Nanobody substitutions against a phage tail assembly protein

The target is a bacterial phage tail assembly protein, possibly a single domain of it: MASKPRPTETIDLAYEVEIDGVSVDSLTMRRPTVRDQMIVDKMKGTDTEKAVKFFANLCEVSPSTIEALDTVDFTRLSEVLQDFQSPPSTT

The starting nanobody, numbered sequentially along the chain, is: QVQLQESGGGLVQAGGSLRLSCAASGRRSGSYGMGWFRQAPGKEREFVAAVNFVLNKTYNADSVKGRFTISRDNAKNTVSLQMNSLKPEDTAVYYCAAASLVDLEEEAFVYWGQGTQVTVSS

Co-folded model of the target and the binder:
């Protein structure tokens, strides 16, 4: 029985960031798993701090990369996450 | 601009149940969370419950814990409030609200519905 592929989503940043001398102009987010949710549920800190680490894990980058984003790009990550959380559509 | 549509309010006897629903639509409807507030006549608006869409985490006011359950629908930017064991003091206008910040303090809620009346008779 074939399973659905697990798509990723690439977010082209409106405002690129530089981390350790390397420019980052896009992020690629994977779909969260139950394990991802369990990891963030166990974290301490404010909800913003947890959200930063959650996105860092999903995009497979350092938390510093997420911390450096413009807020408009941070909002786009939230929108992509919410799209992943919608059930698959026939359209 | 976000538009919020509430439904499900009405009149119910004490001990009964109601389910409120709210959907957000419009540009930038990918807010960080949604919640419910209520206001009884002559009182300040108070927090009831919220869900954080980024962290998939729910919050409830102490006064409604164990009786009210906020849940997120499969549809984007849609939440429901299941209200069980209703008391006359739950009588209020219930407002759906959507947050523009991940930390879902009251100040984060910047988009508001028109409200739906819930009346609990004894």
């Amino acid at each position: 029985m074939a399973s659905k592929p697990r798509p990723t989503e690439t977010i082209d940043l409106a405002y690129e960031v530089e981390i350790d001398g390397v420019s980052v102009d896009s992020l690629t987010m994977r779909r969260p798993t139950v394990r991802d949710q369990m990891i963030v549920d166990k974290m301490k800190g404010t909800d913003t701090e947890k959200a930063v680490k959650f996105f860092a894990n999903l995009c497979e980058v350092s938390p510093s990369t997420i911390e450096a984003l413009d807020t408009v790009d941070f909002t786009r990550l939230s929108e992509v996450l919410q799209d992943f959380q919608s059930p698959p559509s026939t359209t | 601009q976000v538009q919020l549509q509430e439904s499900g309010g009405g009149l119910v006897q004490a001990g009964g149940s109601l389910r409120l629903s709210c959907a957000a639509s419009g540009r930038r409807s990918g807010s960080y969370g949604m919640g419910w507030f209520r206001q009884a006549p002559g009182k300040e608006r108070e927090f009831v419950a919220a869900v954080n869409f980024v962290l998939n985490k729910t919050y409830n006011a102490d006064s409604v814990k164990g009786r009210f359950t906020i849940s997120r629908d499969n549809a984007k930017n849609t939440v429901s409030l299941q209200m069980n064991s209703l008391k006359p003091e739950d009588t209020a206008v219930y407002y759906c609200a959507a947050a523009s910040l991940v930390d879902l303090e009251e100040e984060a809620f910047v988009y508001w519905g028109q409200g739906t009346q819930v009346t609990v008779s004894s």

All structures and binding effects described here are computed, not measured.

The first mutant carries L55->H in CDR2. The leucine lies against target D47, K50 and A51, and its backbone hydrogen-bonds to target Q37. It seems from the prediction that this substitution is highly unfavorable to binding, so the starting design remains the template. The mutant has no reliable placement on the target, but a polar ring is plausibly a poor replacement for a leucine nestled against alanine and the stem of a lysine.

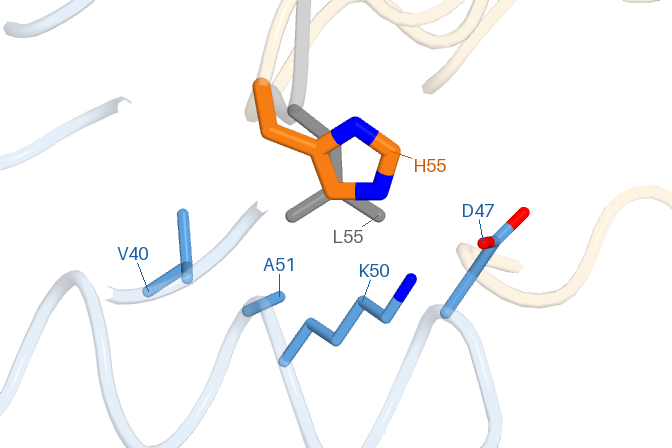
L55->H near target V40, D47, K50 and A51, with the old side chain gray, the new one orange and target residues blue. Each close-up shows one of several predicted models, with close polar atoms joined by dashes; the text follows the consensus of the predictions, so the two can differ.

The binder is next altered by V102->K in CDR3, where the valine sits among target D47, T48, A51 and F74. Its predicted grip is thereby greatly loosened, and the template keeps valine. Again the complex cannot be modelled with confidence. A long, charged side chain probably cannot be accommodated in this largely nonpolar spot, even with D47 nearby.

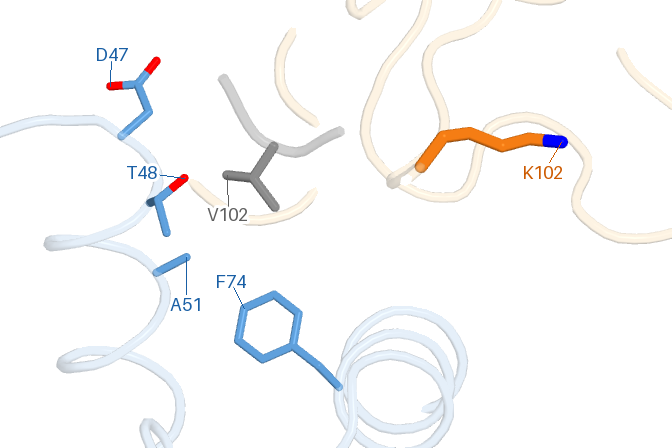
V102->K, with the mutant laid onto the earlier design's pose, beside target D47, T48, A51 and F74.

In CDR2, F53 rests on target Q82. Grafting F53->M onto the template leaves its predicted grip about the same, and the substitution is not kept. Methionine rests on Q82 too, although binder V54 loses touch with target L81. An aromatic ring appears unnecessary for covering this glutamine.

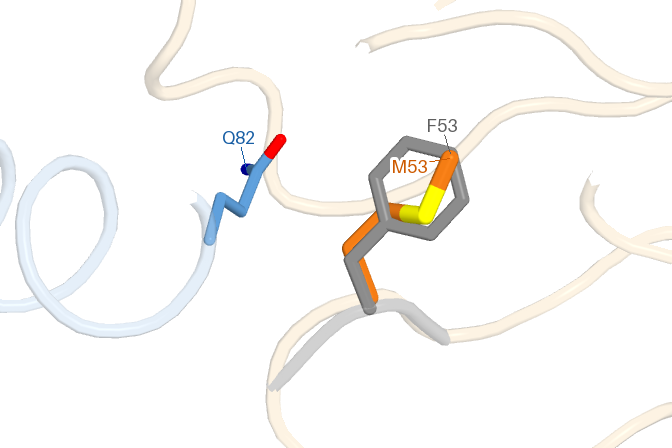
F53->M beside target Q82.

D103->S replaces a CDR3 aspartate that presses on target D47 and T48, hydrogen-bonding to their backbone and to the threonine side chain. The substitution comes out as favorable to predicted binding, and this mutant becomes the template. Serine only grazes T48, while binder N56 gains a hydrogen bond to target Q37 and binder V102 leaves D47. The aspartate held its negative charge close to that of D47, and relieving the repulsion is probably worth more than the lost hydrogen bonds.

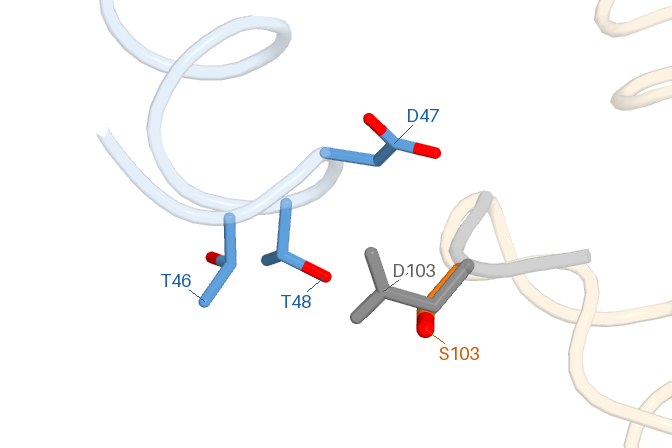
D103->S with target T46, D47 and T48.

The binder is then altered by N56->R, at the CDR2 asparagine that now leans on target Q37 and hydrogen-bonds to it. Its computed grip stays much as it was, so the template stands. Arginine gives up the hydrogen bond but lies along both Q37 and Q85 of the target, which may be an even trade.

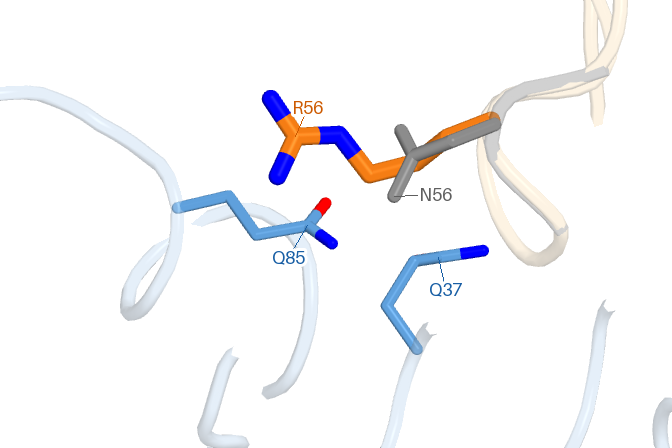
N56->R with target Q37 and Q85.

N56->G removes the same side chain from target Q37 altogether. Grafting it onto the template loosens the modelled grip, and asparagine stays. Glycine makes no lasting contact with the target. Taken with the arginine, this suggests that having a side chain against Q37 matters more than the particular hydrogen bond, though extra loop flexibility could also contribute.

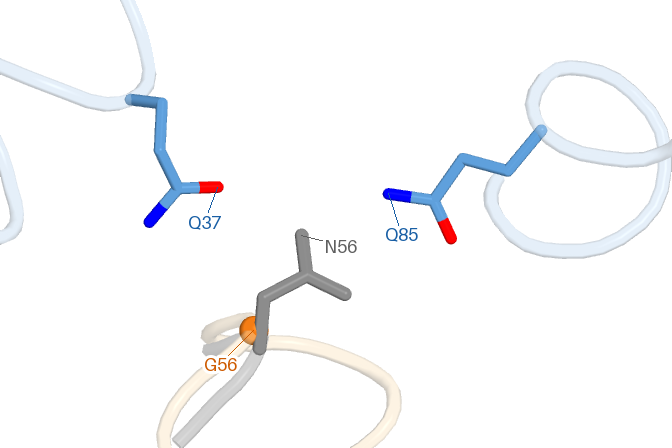
N56->G with target Q37 and Q85.

The next mutant combines Y32->F in CDR1 with L101->N in CDR3. The tyrosine lies on target F74, T75 and S78 and hydrogen-bonds to the side chain and backbone of T75, whereas the leucine has no persistent target contact. Together the substitutions are predicted to favor binding, and both enter the template. Phenylalanine covers the same helical patch without the hydrogen bonds, N101 remains out of contact, and binder G30 loses a backbone hydrogen bond to target Q82. The ring seems sufficient for this patch, but the contacts do not explain the gain, and neither substitution can be credited alone.

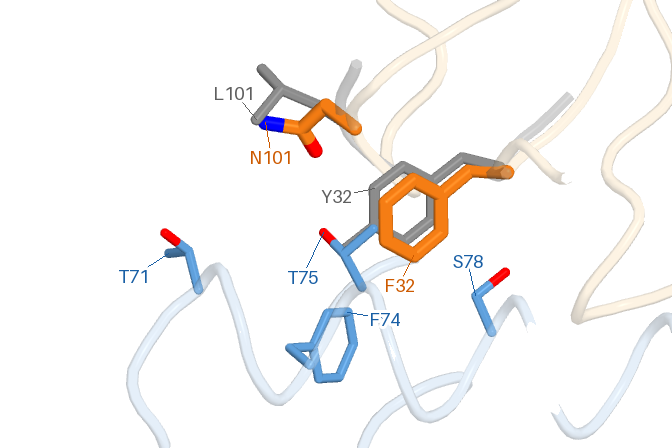
Y32->F and L101->N, with target T71, F74, T75 and S78.

Back in CDR2, the binder is altered by L55->Y, replacing the leucine seated on target D47, K50 and A51. Its predicted grip is much weakened, and the template retains leucine. Tyrosine keeps the backbone bond to target Q37, reaches V40 and hydrogen-bonds to D47, but binder V102 comes away from target F74. As with histidine, a rigid ring may fit this site poorly, and new hydrogen bonds do not appear to compensate.

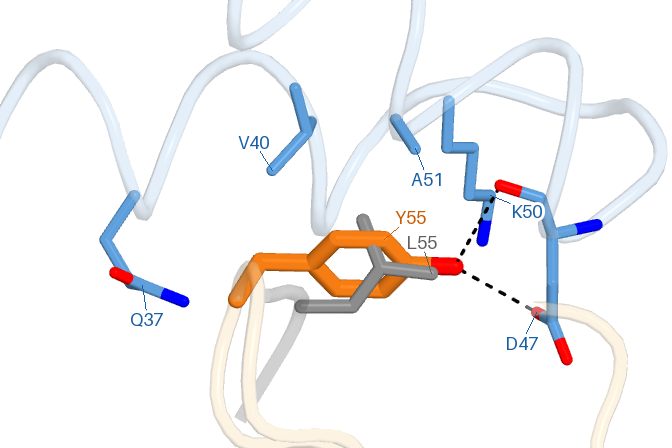
L55->Y among target Q37, V40, D47, K50 and A51.

Further along CDR2, Y59 hydrogen-bonds to target D47. Grafting Y59->L onto the template makes little difference to the computed grip, and it is not carried forward. Leucine has no steady contact with the target, while binder R28 picks up one with target E79. The tyrosine's hydrogen bond seems dispensable, perhaps because binder K57 already pairs with D47.

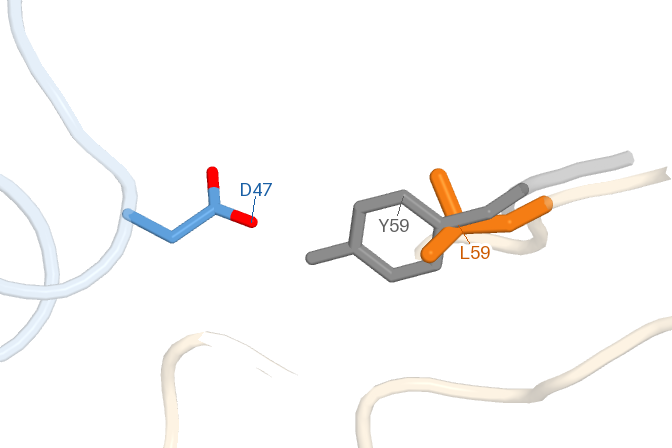
Y59->L near target D47.

V102->W and S103->T come together in CDR3, where the valine contacts target T48, A51 and F74 and the serine just brushes T48. The pair appears unfavorable to predicted binding, and neither is kept. Tryptophan hydrogen-bonds to T48 and lies against T48, T71 and F74 of the target, but leaves A51. Threonine touches as lightly as serine did, and binder framework R72 loses its hydrogen bond to target Q85. The indole may be too large to sit where valine does, although its effect cannot be separated from the threonine's.

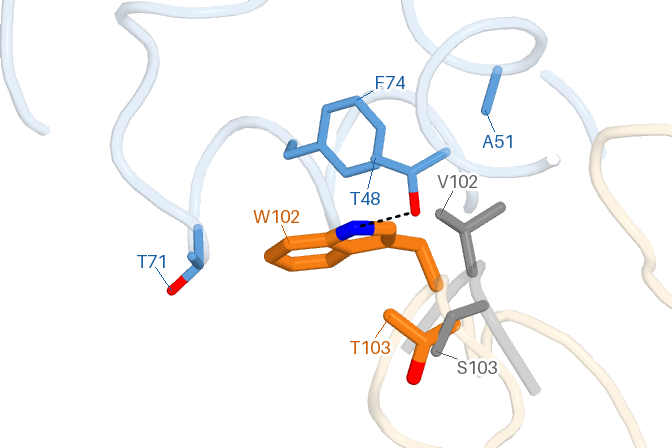
V102->W and S103->T, with target T48, A51, T71 and F74.

The binder is altered by both G30->L and L55->F. The CDR1 glycine only skims target E79 and Q82, while the leucine occupies its site on D47, K50 and A51. The modelled grip loosens sharply, leaving the template unchanged. L30 settles on E79 and Q82, and F55 adds target V40 but loses the backbone bond to Q37. Around it, binder V54 leaves target A51, and binder K57 and Y59 lose their salt bridge and hydrogen bond to D47. A ring at 55 displacing CDR2 would fit the histidine and tyrosine results, though L30 may share the blame.

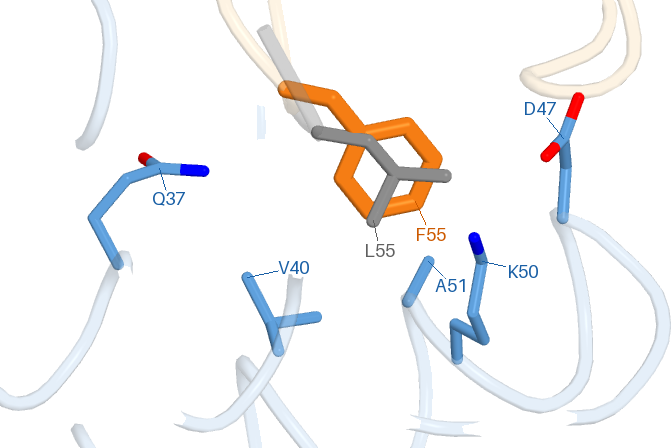
L55->F among target Q37, V40, D47, K50 and A51.

Another CDR2 pair is V54->W with K57->Y. The valine fits against target A51, F55 and L81, and the lysine forms a salt bridge with target D47 while lying near the like charge of K50. Grafting both onto the template severely weakens its predicted grip, and both are dropped. No dependable pose emerges. Overfilling the hydrophobic site, losing the salt bridge, or both could be responsible.

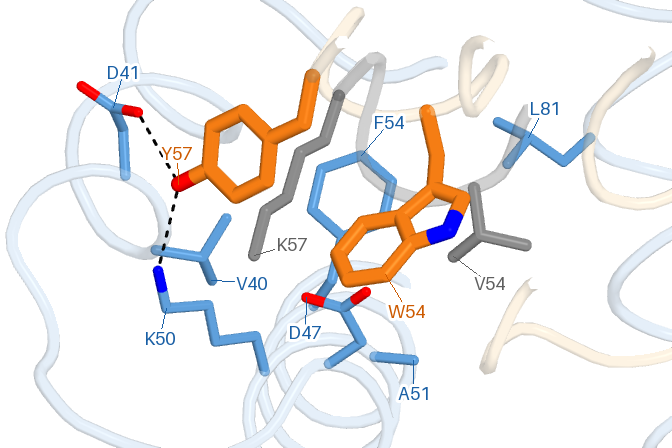
V54->W and K57->Y, with target V40, D41, D47, K50, A51, F54 and L81.

F32->Y restores the original tyrosine over target F74, T75 and S78, and is accompanied by V102->L, at the valine touching T48, A51 and F74. In the prediction this combination is strongly unfavorable to binding, so the template keeps F32 and V102. Tyrosine regains its hydrogen bonds to T75, and leucine touches the same residues as valine, so the contacts offer no clear reason for the drop. Every mutant with a larger residue at 102 has lost ground, which suggests limited room there, but the tyrosine may also contribute.

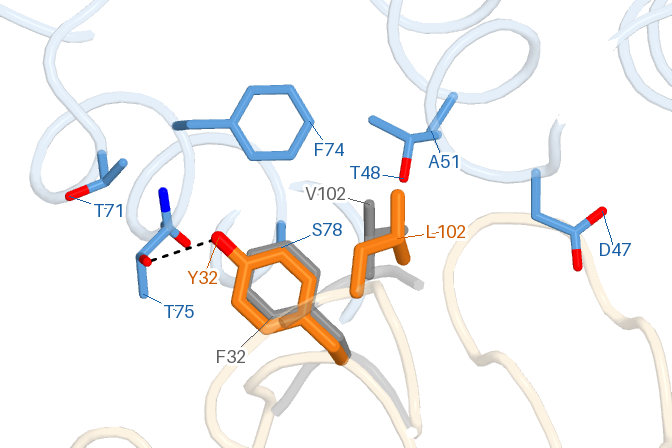
F32->Y and V102->L, with target D47, T48, A51, T71, F74, T75 and S78.

The binder is altered by N52->K, at a CDR2 asparagine that makes only glancing contact with target D47. Its expected grip becomes far looser, and asparagine is retained. The mutant cannot be positioned confidently, despite offering a positive charge near an aspartate. So light a contact does not account for the loss, and the asparagine may instead support the shape of the loop.

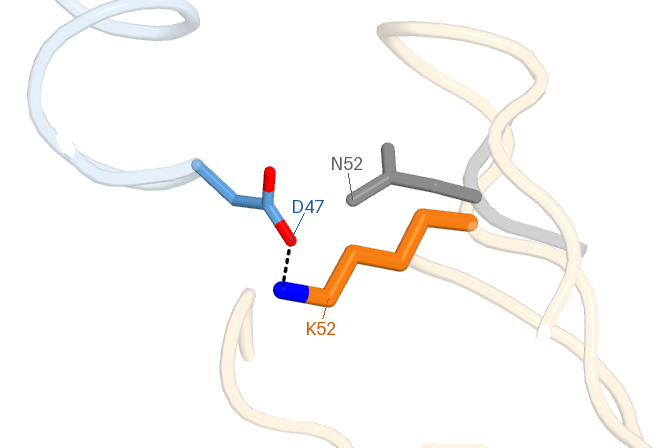
N52->K near target D47.

G30->H puts a side chain on the CDR1 glycine that skims target E79 and Q82. Grafting it onto the template leaves the predicted grip essentially unchanged, and glycine stays. Histidine merely brushes target T75. This position seems to lie at the edge of the interface, with room for a larger residue but little gain from this one.

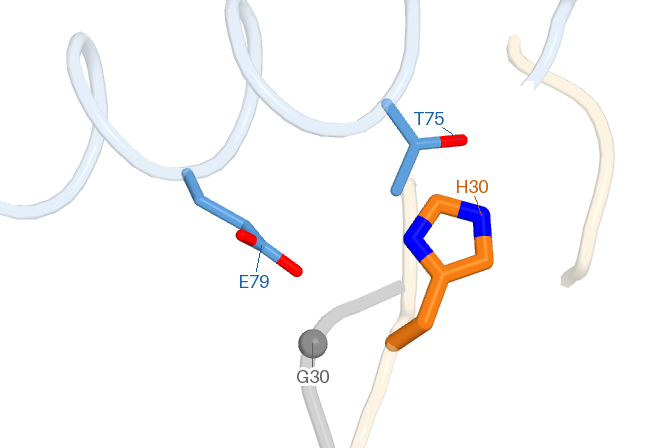
G30->H, with the old binder laid onto the new pose, near target T75 and E79.

Next door, S31->I replaces a serine with backbone-mediated hydrogen bonds to target S78 and Q82. It seems from the model that this is favorable to binding, and the mutant becomes the template. Isoleucine keeps the bond to Q82, loses the one to S78 and makes no new packing contact. The contacts therefore leave the gain unexplained, though a branched side chain might steady CDR1 in a useful conformation.

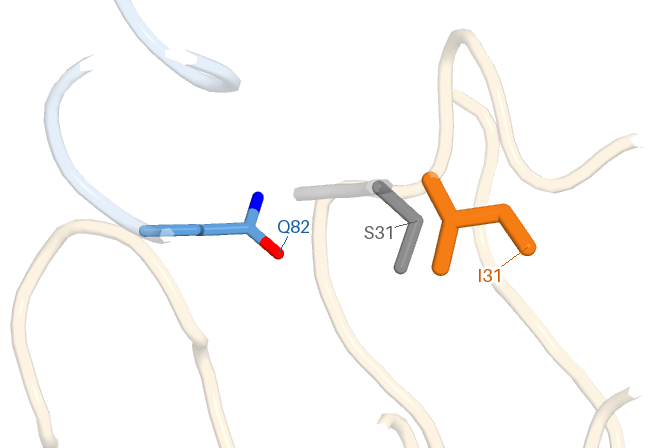
S31->I beside target Q82.

The binder is altered by N52->T, again at the asparagine lightly touching target D47. Its computed grip is greatly loosened, and the substitution is discarded. Threonine touches D47 just as lightly, but its neighbors shift. Binder N56 stops packing on target Q37, Y59 stops packing on D47, and V102 trades T48 for D47, while S103 gains a hydrogen bond to T48. With both a long charged residue and a small polar one faring badly, N52 probably helps organize the binding loops.

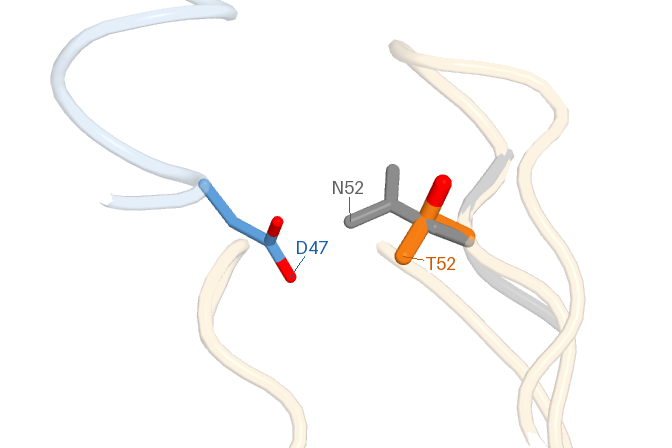
N52->T near target D47.

The best design carries S31->I, Y32->F, L101->N and D103->S. It is predicted to bind far better than the starting nanobody, with a confidently modelled interface, and its sequence is: QVQLQESGGGLVQAGGSLRLSCAASGRRSGIFGMGWFRQAPGKEREFVAAVNFVLNKTYNADSVKGRFTISRDNAKNTVSLQMNSLKPEDTAVYYCAAASNVSLEEEAFVYWGQGTQVTVSS

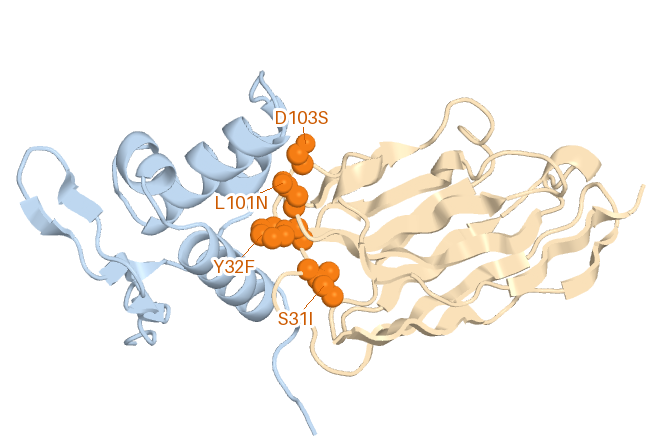
The final complex, with the target pale blue, the binder pale orange and side chains that differ from the start shown as orange spheres.

The predictions favor a binder that meets this mostly helical surface with modestly sized hydrophobic side chains. The core is binder V54 on target A51, F55 and L81, binder L55 on D47, K50 and A51, and binder V102 on T48, A51 and F74. Rings at 55 and lysine at 102 are best avoided. Tryptophan at 54 and leucine or tryptophan at 102 also look unpromising, although each is seen only alongside another substitution. Binder position 32 lays an aromatic ring over target F74, T75 and S78, with phenylalanine preferred when accompanied by N101, and isoleucine is favored over serine at 31.

Around that core, the predictions favor a small neutral residue at binder 103, avoiding a negative charge beside target D47, which forms a salt bridge with binder K57. They also favor keeping asparagine at 52 and a side chain at 56 that reaches target Q37. Binder S29 and G30 hydrogen-bond to target E79 and framework R72 to Q85, while positions 30, 53 and 59 each tolerate a replacement. Extra bulk and extra hydrogen bonds are no guarantee of better predicted binding here, and preserving the fit of the compact core appears to matter more.